# Side-chain choices in an antibody against a Cucumis protease inhibitor

The antibody Fv considered here covers a patch of loops and helices on a protease inhibitor protein from Cucumis. The patch combines nonpolar side chains, including a phenylalanine and several valines, with polar and charged ones.

Target sequence: MAEESAQRKTRWPELVFVNFCTAARIIEKENPDVKAIKILVDSPRIQNFDISRVWVDCNIEERVVKVPSVG

Starting Fv: VH: QVQLVQSGAEVKKPGASVKVSCKASGYTSIVALIHWVRQAPGQGLEWMGYIFFFDGDTSYHQNFKDRVTMTRDTSISTAYMELSRLRSDDTAVYYCARFAYDRELDEWKIIWGQGTTVTVSS VL: DIVMSQSPSSLSASVGDRVTITCKSSQSLYLHGLGENLLAWYQQKPGKSPKLLIYWASTLQSGVPDRFSGSGSGTDFTLTISSLQPEDFATYYCQQMYSGYTFGQGTKLEIK

Modelled complex:
Amino acid sequence: MAEESAQRKTRWPELVFVNFCTAARIIEKENPDVKAIKILVDSPRIQNFDISRVWVDCNIEERVVKVPSVG
Amino acid sequence: QVQLVQSGAEVKKPGASVKVSCKASGYTSIVALIHWVRQAPGQGLEWMGYIFFFDGDTSYHQNFKDRVTMTRDTSISTAYMELSRLRSDDTAVYYCARFAYDRELDEWKIIWGQGTTVTVSS
Amino acid sequence: DIVMSQSPSSLSASVGDRVTITCKSSQSLYLHGLGENLLAWYQQKPGKSPKLLIYWASTLQSGVPDRFSGSGSGTDFTLTISSLQPEDFATYYCQQMYSGYTFGQGTKLEIK
């Protein structure tokens, strides 16, 4: 039997400093229920919790600068 | 548990190229940066660049970017650094170092290879 | 390039002494998103590869004795050995991990 949603990964500390495209590919492969969304660090964003969303905070060189996590 | 084993010492003439290998043994994630750092005799550590092992993305220090090429082969867990147009002041020990997050320990790990001596003399 | 300046270049101390080594960067090493100062400290003994002691300025690598500590933020950083042991006889390097991964010039610690 396939594992239920309790096995879905929700946090990717190993992806800090990785370029966005590679990070997004890894995130969506490891949790197929989420969409990785690029956002510039410190920019405003919707404040609700969304289990299908991973904000990927990047710098202007498009490198990940915060631990990506579901929410 | 993870060890980095580098290729053996090399003696080169000016103008030649050298390619140093760095093989990870044991279980390793390919989400890792492989840095190359050199140390001339009696001198300090000099950062040359890195390669991201997963996708091969590289970043080179300005002093080396015209002469260095970093590559990797994920199937044999090996990174390579090639330095061309060698000069006598390229004589140094060349280290690889693996930067990766250890999820079991919840910490970053930086593990160094044993070093490869490259001697450039006419 | 971010320039890293260590002081002193060398020092002699006795077993049991408290030793401090400083490292200054030409620009801030604080990474806002991560909330960390991207500085590492290494120990290197003759003929050996460097060994990580501390990363992100103050986080002690597992397996490193707790007599080693790091402090500082922004541009000014300090490595402290609280009670010097004979095996601490080495050269110490700081490294910035913010952009370009440059090293300080090193501090040679000799035990009297």

All structures and outcomes below come from computation, not measurement. The prefixes H: and L: mark the antibody's heavy and light chains, and unprefixed residues belong to the target. Numbering is sequential along each chain. Each variant is compared with its parent sequence, the best design so far, and only an improvement is carried forward.

## 1. H:Val31Asn

H:Val31Asn is predicted to weaken binding to the target. In the parent, this CDR-H1 valine rests against Glu14, whereas the variant cannot be placed reliably. A polar amide may be a poor replacement for valine's compact, nonpolar surface.

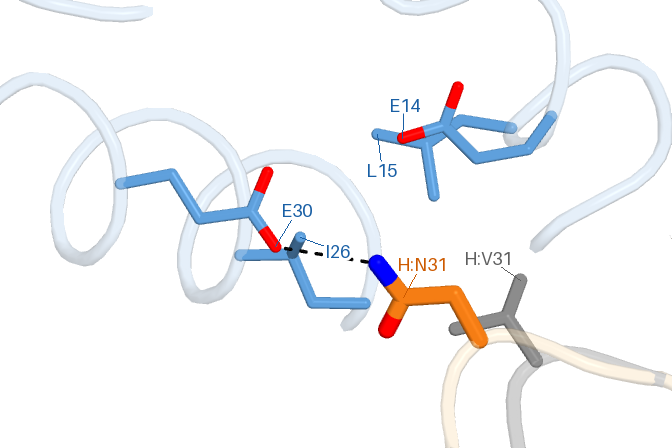
H:Val31Asn is shown with the old side chain in gray, the new in orange, and target residues Glu14, Leu15, Ile26 and Glu30 in blue. Here and below, any dashes link polar atoms that lie close in one sampled model; a bond that most other predictions lack is treated as absent in the text.

## 2. H:Arg103Gln

The H:Arg103Gln variant shows essentially unchanged predicted binding, so arginine stays. This CDR-H3 arginine forms a salt bridge with Glu14 but lies near the positive Lys9. Glutamine hydrogen-bonds to Glu14 instead, and H:Tyr50 gains a hydrogen bond to Arg63. Relief from repulsion may offset the lost salt bridge.

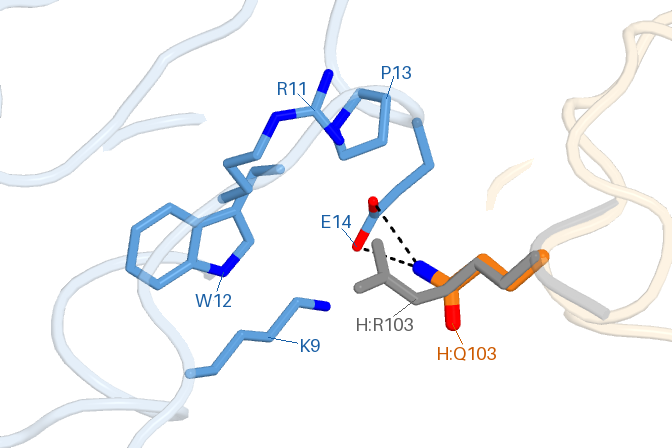
H:Arg103Gln is shown with Lys9, Arg11 and Glu14.

## 3. L:Gly33Arg

With L:Gly33Arg, the antibody is expected to bind more weakly than the parent sequence. This CDR-L1 glycine just brushes Val41, Val65 and Lys66. The variant's geometry is uncertain, but a long side chain may not fit so close to the target.

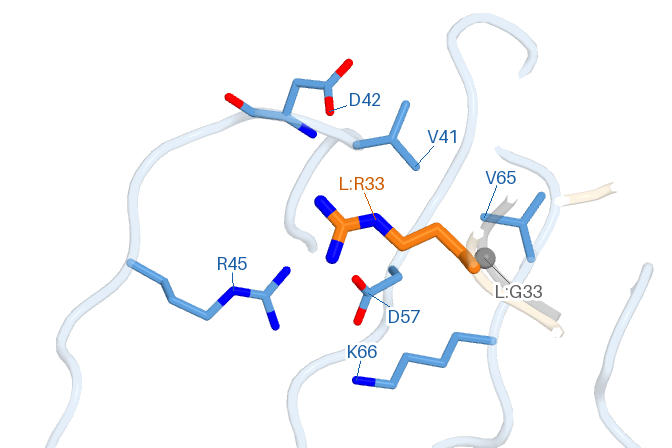
L:Gly33Arg is shown with Val41, Asp42, Val65 and Lys66.

## 4. H:Val31Pro

In the H:Val31Pro variant, modelled binding is about as strong as in the parent, and valine is retained. Proline trades valine's contact with Glu14 for glancing ones with Glu14, Leu15, Val18 and Ile26, while L:Leu31 loses contact with Phe17. Another small, nonpolar residue appears acceptable here.

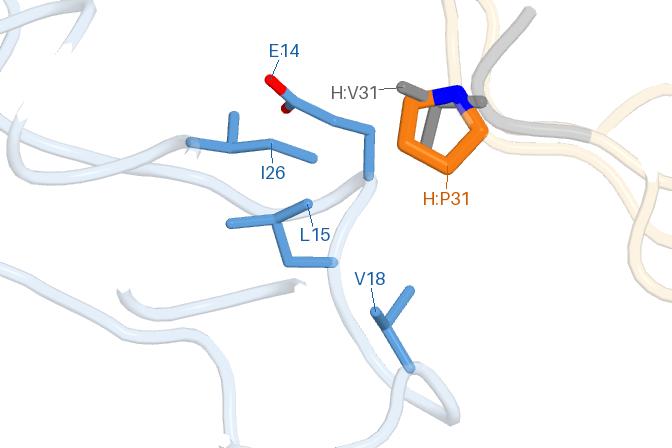
H:Val31Pro is shown with Glu14, Leu15, Val18 and Ile26.

## 5. L:Leu38Asp

Once L:Leu38Asp is in the sequence, predicted affinity is far lower. This CDR-L1 leucine lies against the ring of Phe17, and no dependable arrangement emerges with aspartate. The shorter, charged side chain probably forfeits hydrophobic contact and is costly to shield from water.

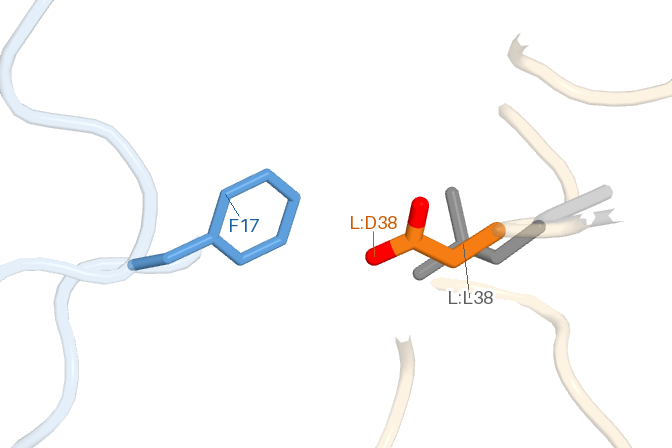
L:Leu38Asp is shown beside Phe17.

## 6. H:Tyr101Ile

H:Tyr101Ile weakens computed binding. The CDR-H3 tyrosine lies against Pro13 and Glu14, while the variant's contacts remain uncertain. Aromatic rings often stack well on proline, and branched isoleucine presumably cannot supply the same flat face.

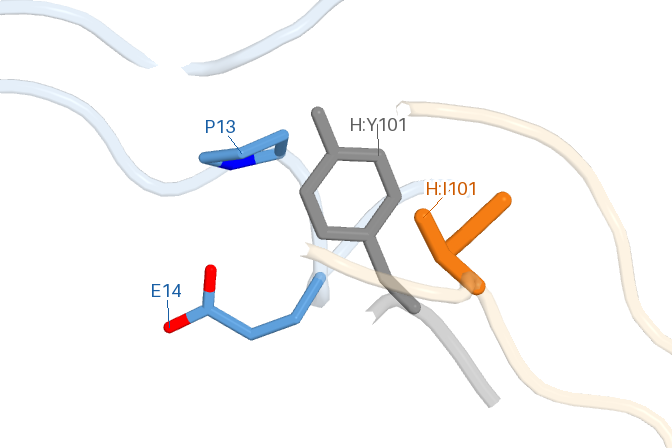
H:Tyr101Ile is shown with Pro13 and Glu14.

## 7. L:Leu38Phe

The L:Leu38Phe variant shows reduced predicted binding. A second aromatic ring could in principle replace leucine against Phe17, but the model gives no trustworthy placement. Hydrophobicity alone seems insufficient, and leucine's size and shape may also matter.

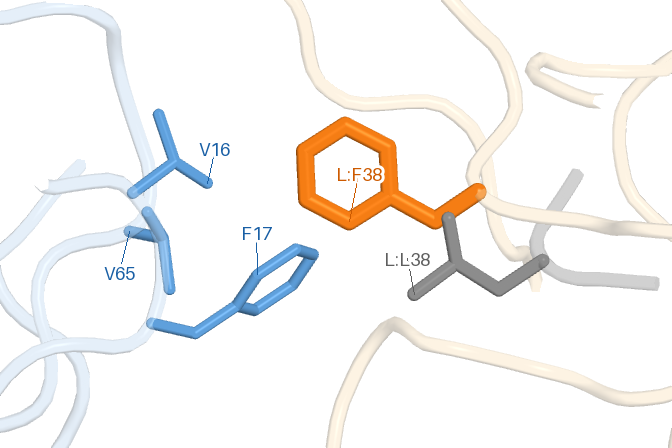
L:Leu38Phe is shown with Val16, Phe17 and Val65.

## 8. L:Leu38Tyr

Carrying L:Leu38Tyr, the antibody is predicted to bind more weakly than the parent sequence. What replaces leucine's contact with Phe17 is again unresolved. Both aromatic residues cost less than aspartate, which suggests that this position tolerates excess bulk better than negative charge.

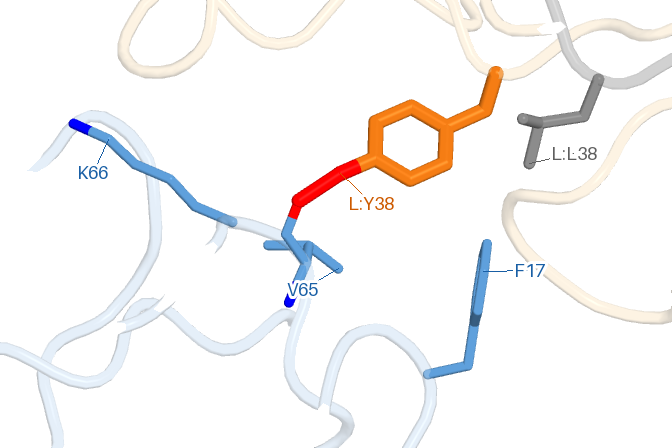
L:Leu38Tyr is shown with Phe17, Val65 and Lys66.

## 9. L:Gly33Ile

In the L:Gly33Ile variant, computed binding is weaker than in the parent. Glycine's neighbors Val41 and Val65 are nonpolar, yet isoleucine yields no reliable complex. Since charged and hydrophobic replacements both do worse, the position may need glycine's small size or backbone freedom.

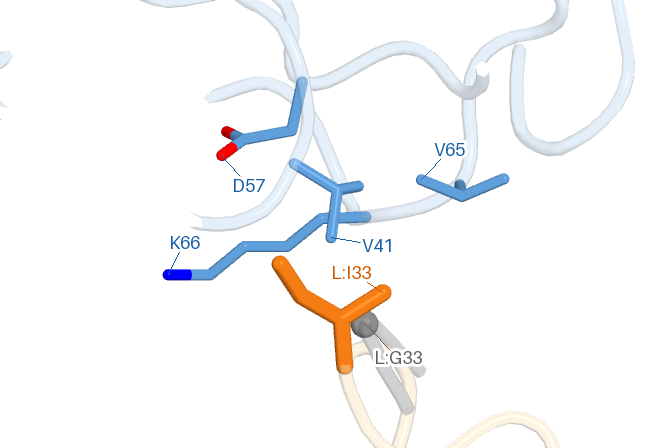
L:Gly33Ile is shown with Val41, Asp57, Val65 and Lys66.

## 10. L:His32Asn

With L:His32Asn in place, expected affinity is about the same, and the parent keeps histidine. Both side chains hydrogen-bond from CDR-L1 to Asp42, so that bond seems to matter more than the ring.

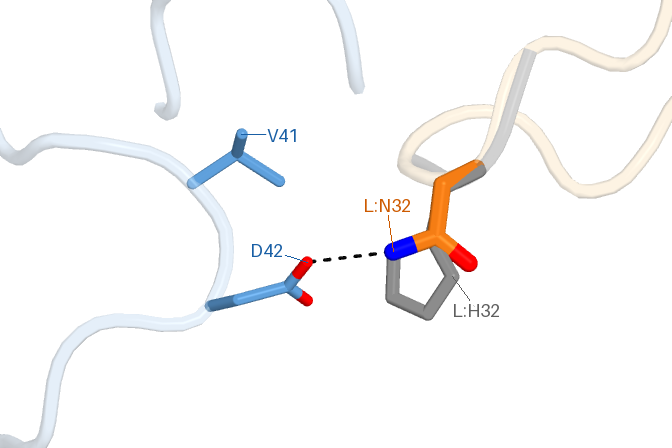
L:His32Asn is shown with Val41 and Asp42.

## 11. H:Phe54His

H:Phe54His leaves predicted binding essentially unchanged and is not carried forward. This CDR-H2 position faces a target helix, where either ring meets Thr22 and Ile26. Similar shape apparently compensates for histidine's greater polarity.

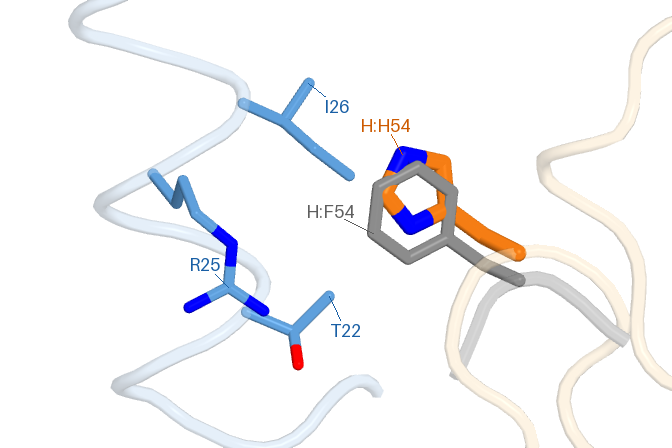
H:Phe54His is shown with Thr22, Arg25 and Ile26.

## 12. H:Phe54Arg

The H:Phe54Arg variant shows reduced binding in the model. It removes the ring that meets Thr22 and Ile26, and its own contacts cannot be assigned with confidence. A long, positive side chain may suit this helix poorly, particularly with Arg25 nearby.

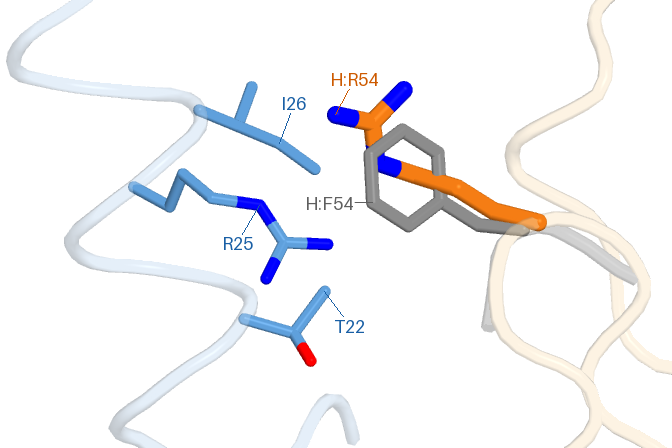
H:Phe54Arg, laid onto the parent's pose, is shown with Thr22, Arg25 and Ile26.

## 13. H:Tyr101Ala

With H:Tyr101Ala, the antibody is computed to bind more weakly than the parent sequence. The variant's placement is uncertain, but a methyl group is unlikely to cover Pro13 and Glu14 as tyrosine does. Together with the isoleucine result, this suggests a preference for a broad ring.

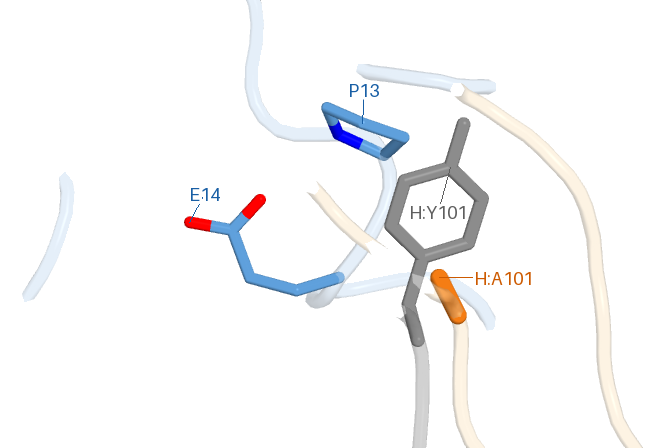
H:Tyr101Ala is shown with Pro13 and Glu14.

## 14. H:Phe54Val

In the H:Phe54Val variant, predicted binding is far stronger, and it becomes the parent sequence. Valine keeps the contact with Thr22 but gives up Ile26. Elsewhere, H:Asp55 settles against Thr22, H:Tyr50 hydrogen-bonds to Arg63, and L:Leu31 loses contact with Phe17. A smaller side chain may let CDR-H2 sit better against the helix. The H:Tyr50 bond alone is an unlikely explanation, since it also appears with H:Arg103Gln, which brings no gain.

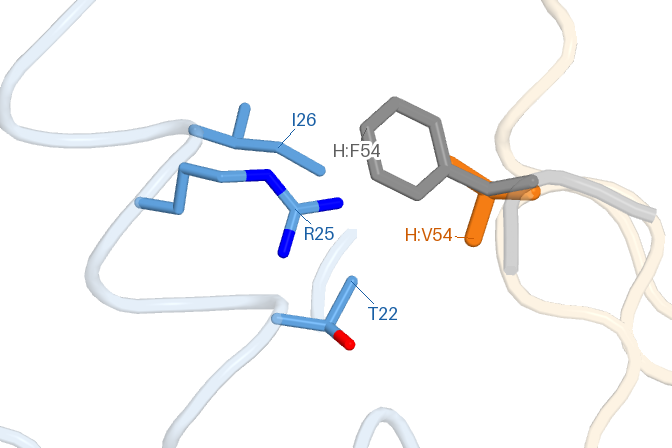
H:Phe54Val is shown with Thr22, Arg25 and Ile26.

## 15. H:Val31Tyr

Once H:Val31Tyr enters the new parent, computed affinity is far lower. Valine here touches Glu14 and Leu15, whereas tyrosine meets Glu14 and Ile26 and hydrogen-bonds to Glu30. Meanwhile, H:Phe52 gains contact with Thr22 and H:Val54 loses it. The large ring may disturb the fit of CDR-H2 at a cost that its hydrogen bond cannot repay.

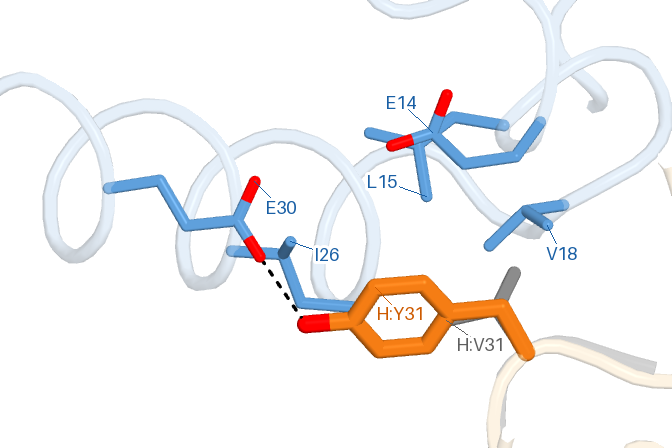
H:Val31Tyr is shown with Glu14, Leu15, Ile26 and Glu30.

## 16. H:Phe52Leu

H:Phe52Leu strengthens predicted binding and joins H:Phe54Val in the parent sequence. The CDR-H2 phenylalanine touches Phe17 and Val18. Leucine retains only Val18, and H:Val54 loses contact with Thr22. These losses do not explain the gain, although a smaller side chain might relieve crowding.

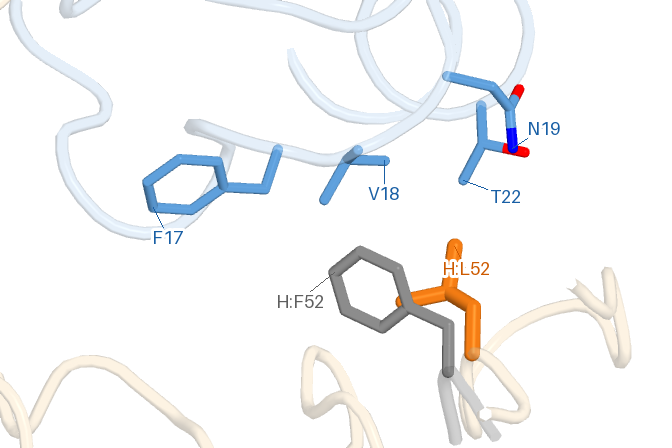
H:Phe52Leu is shown with Phe17, Val18, Asn19 and Thr22.

## 17. H:Leu52Tyr

The H:Leu52Tyr variant shows greatly reduced predicted binding, so leucine stays. Tyrosine keeps the Val18 contact, reaches Phe17 and hydrogen-bonds to its backbone, while L:His32 fits more closely against Asp42. The added contacts do not account for the outcome. Leucine outranks both aromatic residues here, which suggests that bulk carries a penalty.

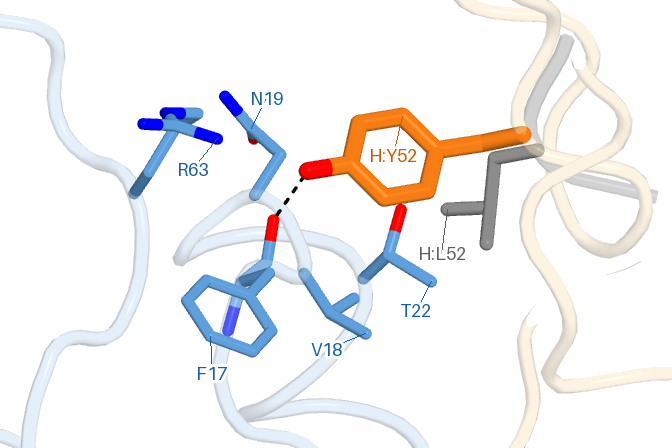
H:Leu52Tyr is shown with Phe17, Val18, Asn19, Thr22 and Arg63.

## 18. H:Leu33Phe

With H:Leu33Phe, the antibody is predicted to bind far more strongly than the parent sequence, and the substitution is kept. This CDR-H1 leucine only grazes Phe17, whereas phenylalanine rests against both Phe17 and Val18. The ring probably fills space that leucine leaves open, burying more of the target's hydrophobic loop.

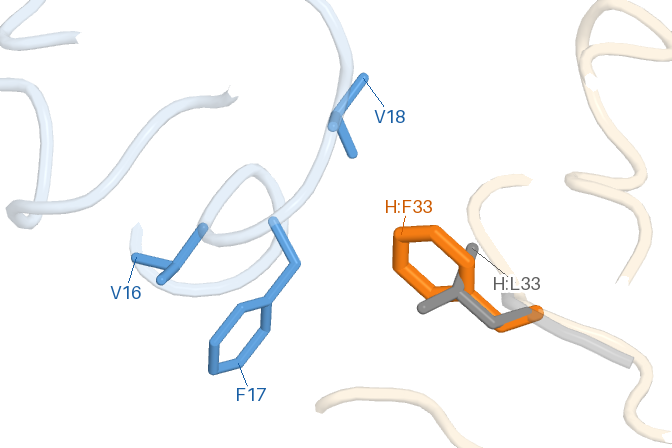
H:Leu33Phe is shown with Val16, Phe17 and Val18.

## What the target favors

The best design of the series combines H:Leu33Phe, H:Phe52Leu and H:Phe54Val. Its interface is modelled with confidence, and its predicted binding is far stronger than that of the starting Fv.

Final Fv: VH: QVQLVQSGAEVKKPGASVKVSCKASGYTSIVAFIHWVRQAPGQGLEWMGYILFVDGDTSYHQNFKDRVTMTRDTSISTAYMELSRLRSDDTAVYYCARFAYDRELDEWKIIWGQGTTVTVSS VL: DIVMSQSPSSLSASVGDRVTITCKSSQSLYLHGLGENLLAWYQQKPGKSPKLLIYWASTLQSGVPDRFSGSGSGTDFTLTISSLQPEDFATYYCQQMYSGYTFGQGTKLEIK

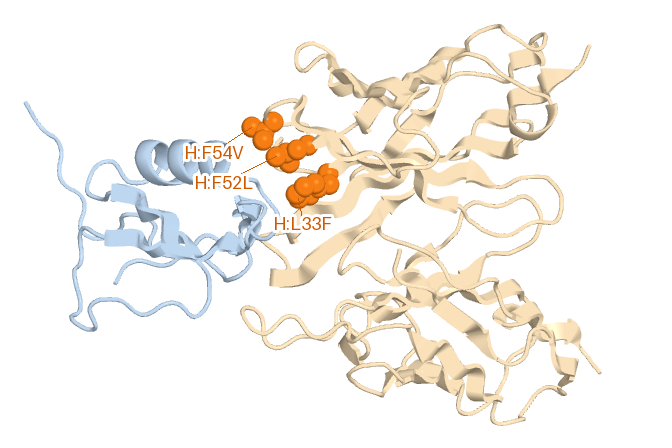
The final complex is shown with the target in pale blue, the antibody in pale orange, and the side chains from H:Leu33Phe, H:Phe52Leu and H:Phe54Val as orange spheres.

The predictions favor a fitted hydrophobic enclosure for Phe17 and Val18. H:Phe33 touches both, H:Leu52 meets Val18, and H:Phe99, H:Trp108, L:Leu38 and L:Trp56 surround Phe17. The preferred size depends on position: phenylalanine outranks leucine at H:33, while the reverse holds at H:52 and L:38. Around this core, the models prefer valine at H:54, a compact nonpolar residue at H:31, glycine at L:33, and tyrosine at H:101 against Pro13 and Glu14.

Two polar positions appear more permissive. Arginine or glutamine at H:103 can engage Glu14, and histidine or asparagine at L:32 can engage Asp42. In the final model, H:Tyr50, H:Asp55 and H:Asp57 also form a polar network with Asn19, Thr22 and Arg63, although no variant tests these positions.

The predictions argue against aspartate at L:38, aromatic rings at L:38 or H:52, arginine at H:54, asparagine or tyrosine at H:31, large side chains at L:33, and loss of the ring at H:101. They favor added bulk where there appears to be room beside Phe17 and Val18, and compact nonpolar side chains at H:52 and H:54.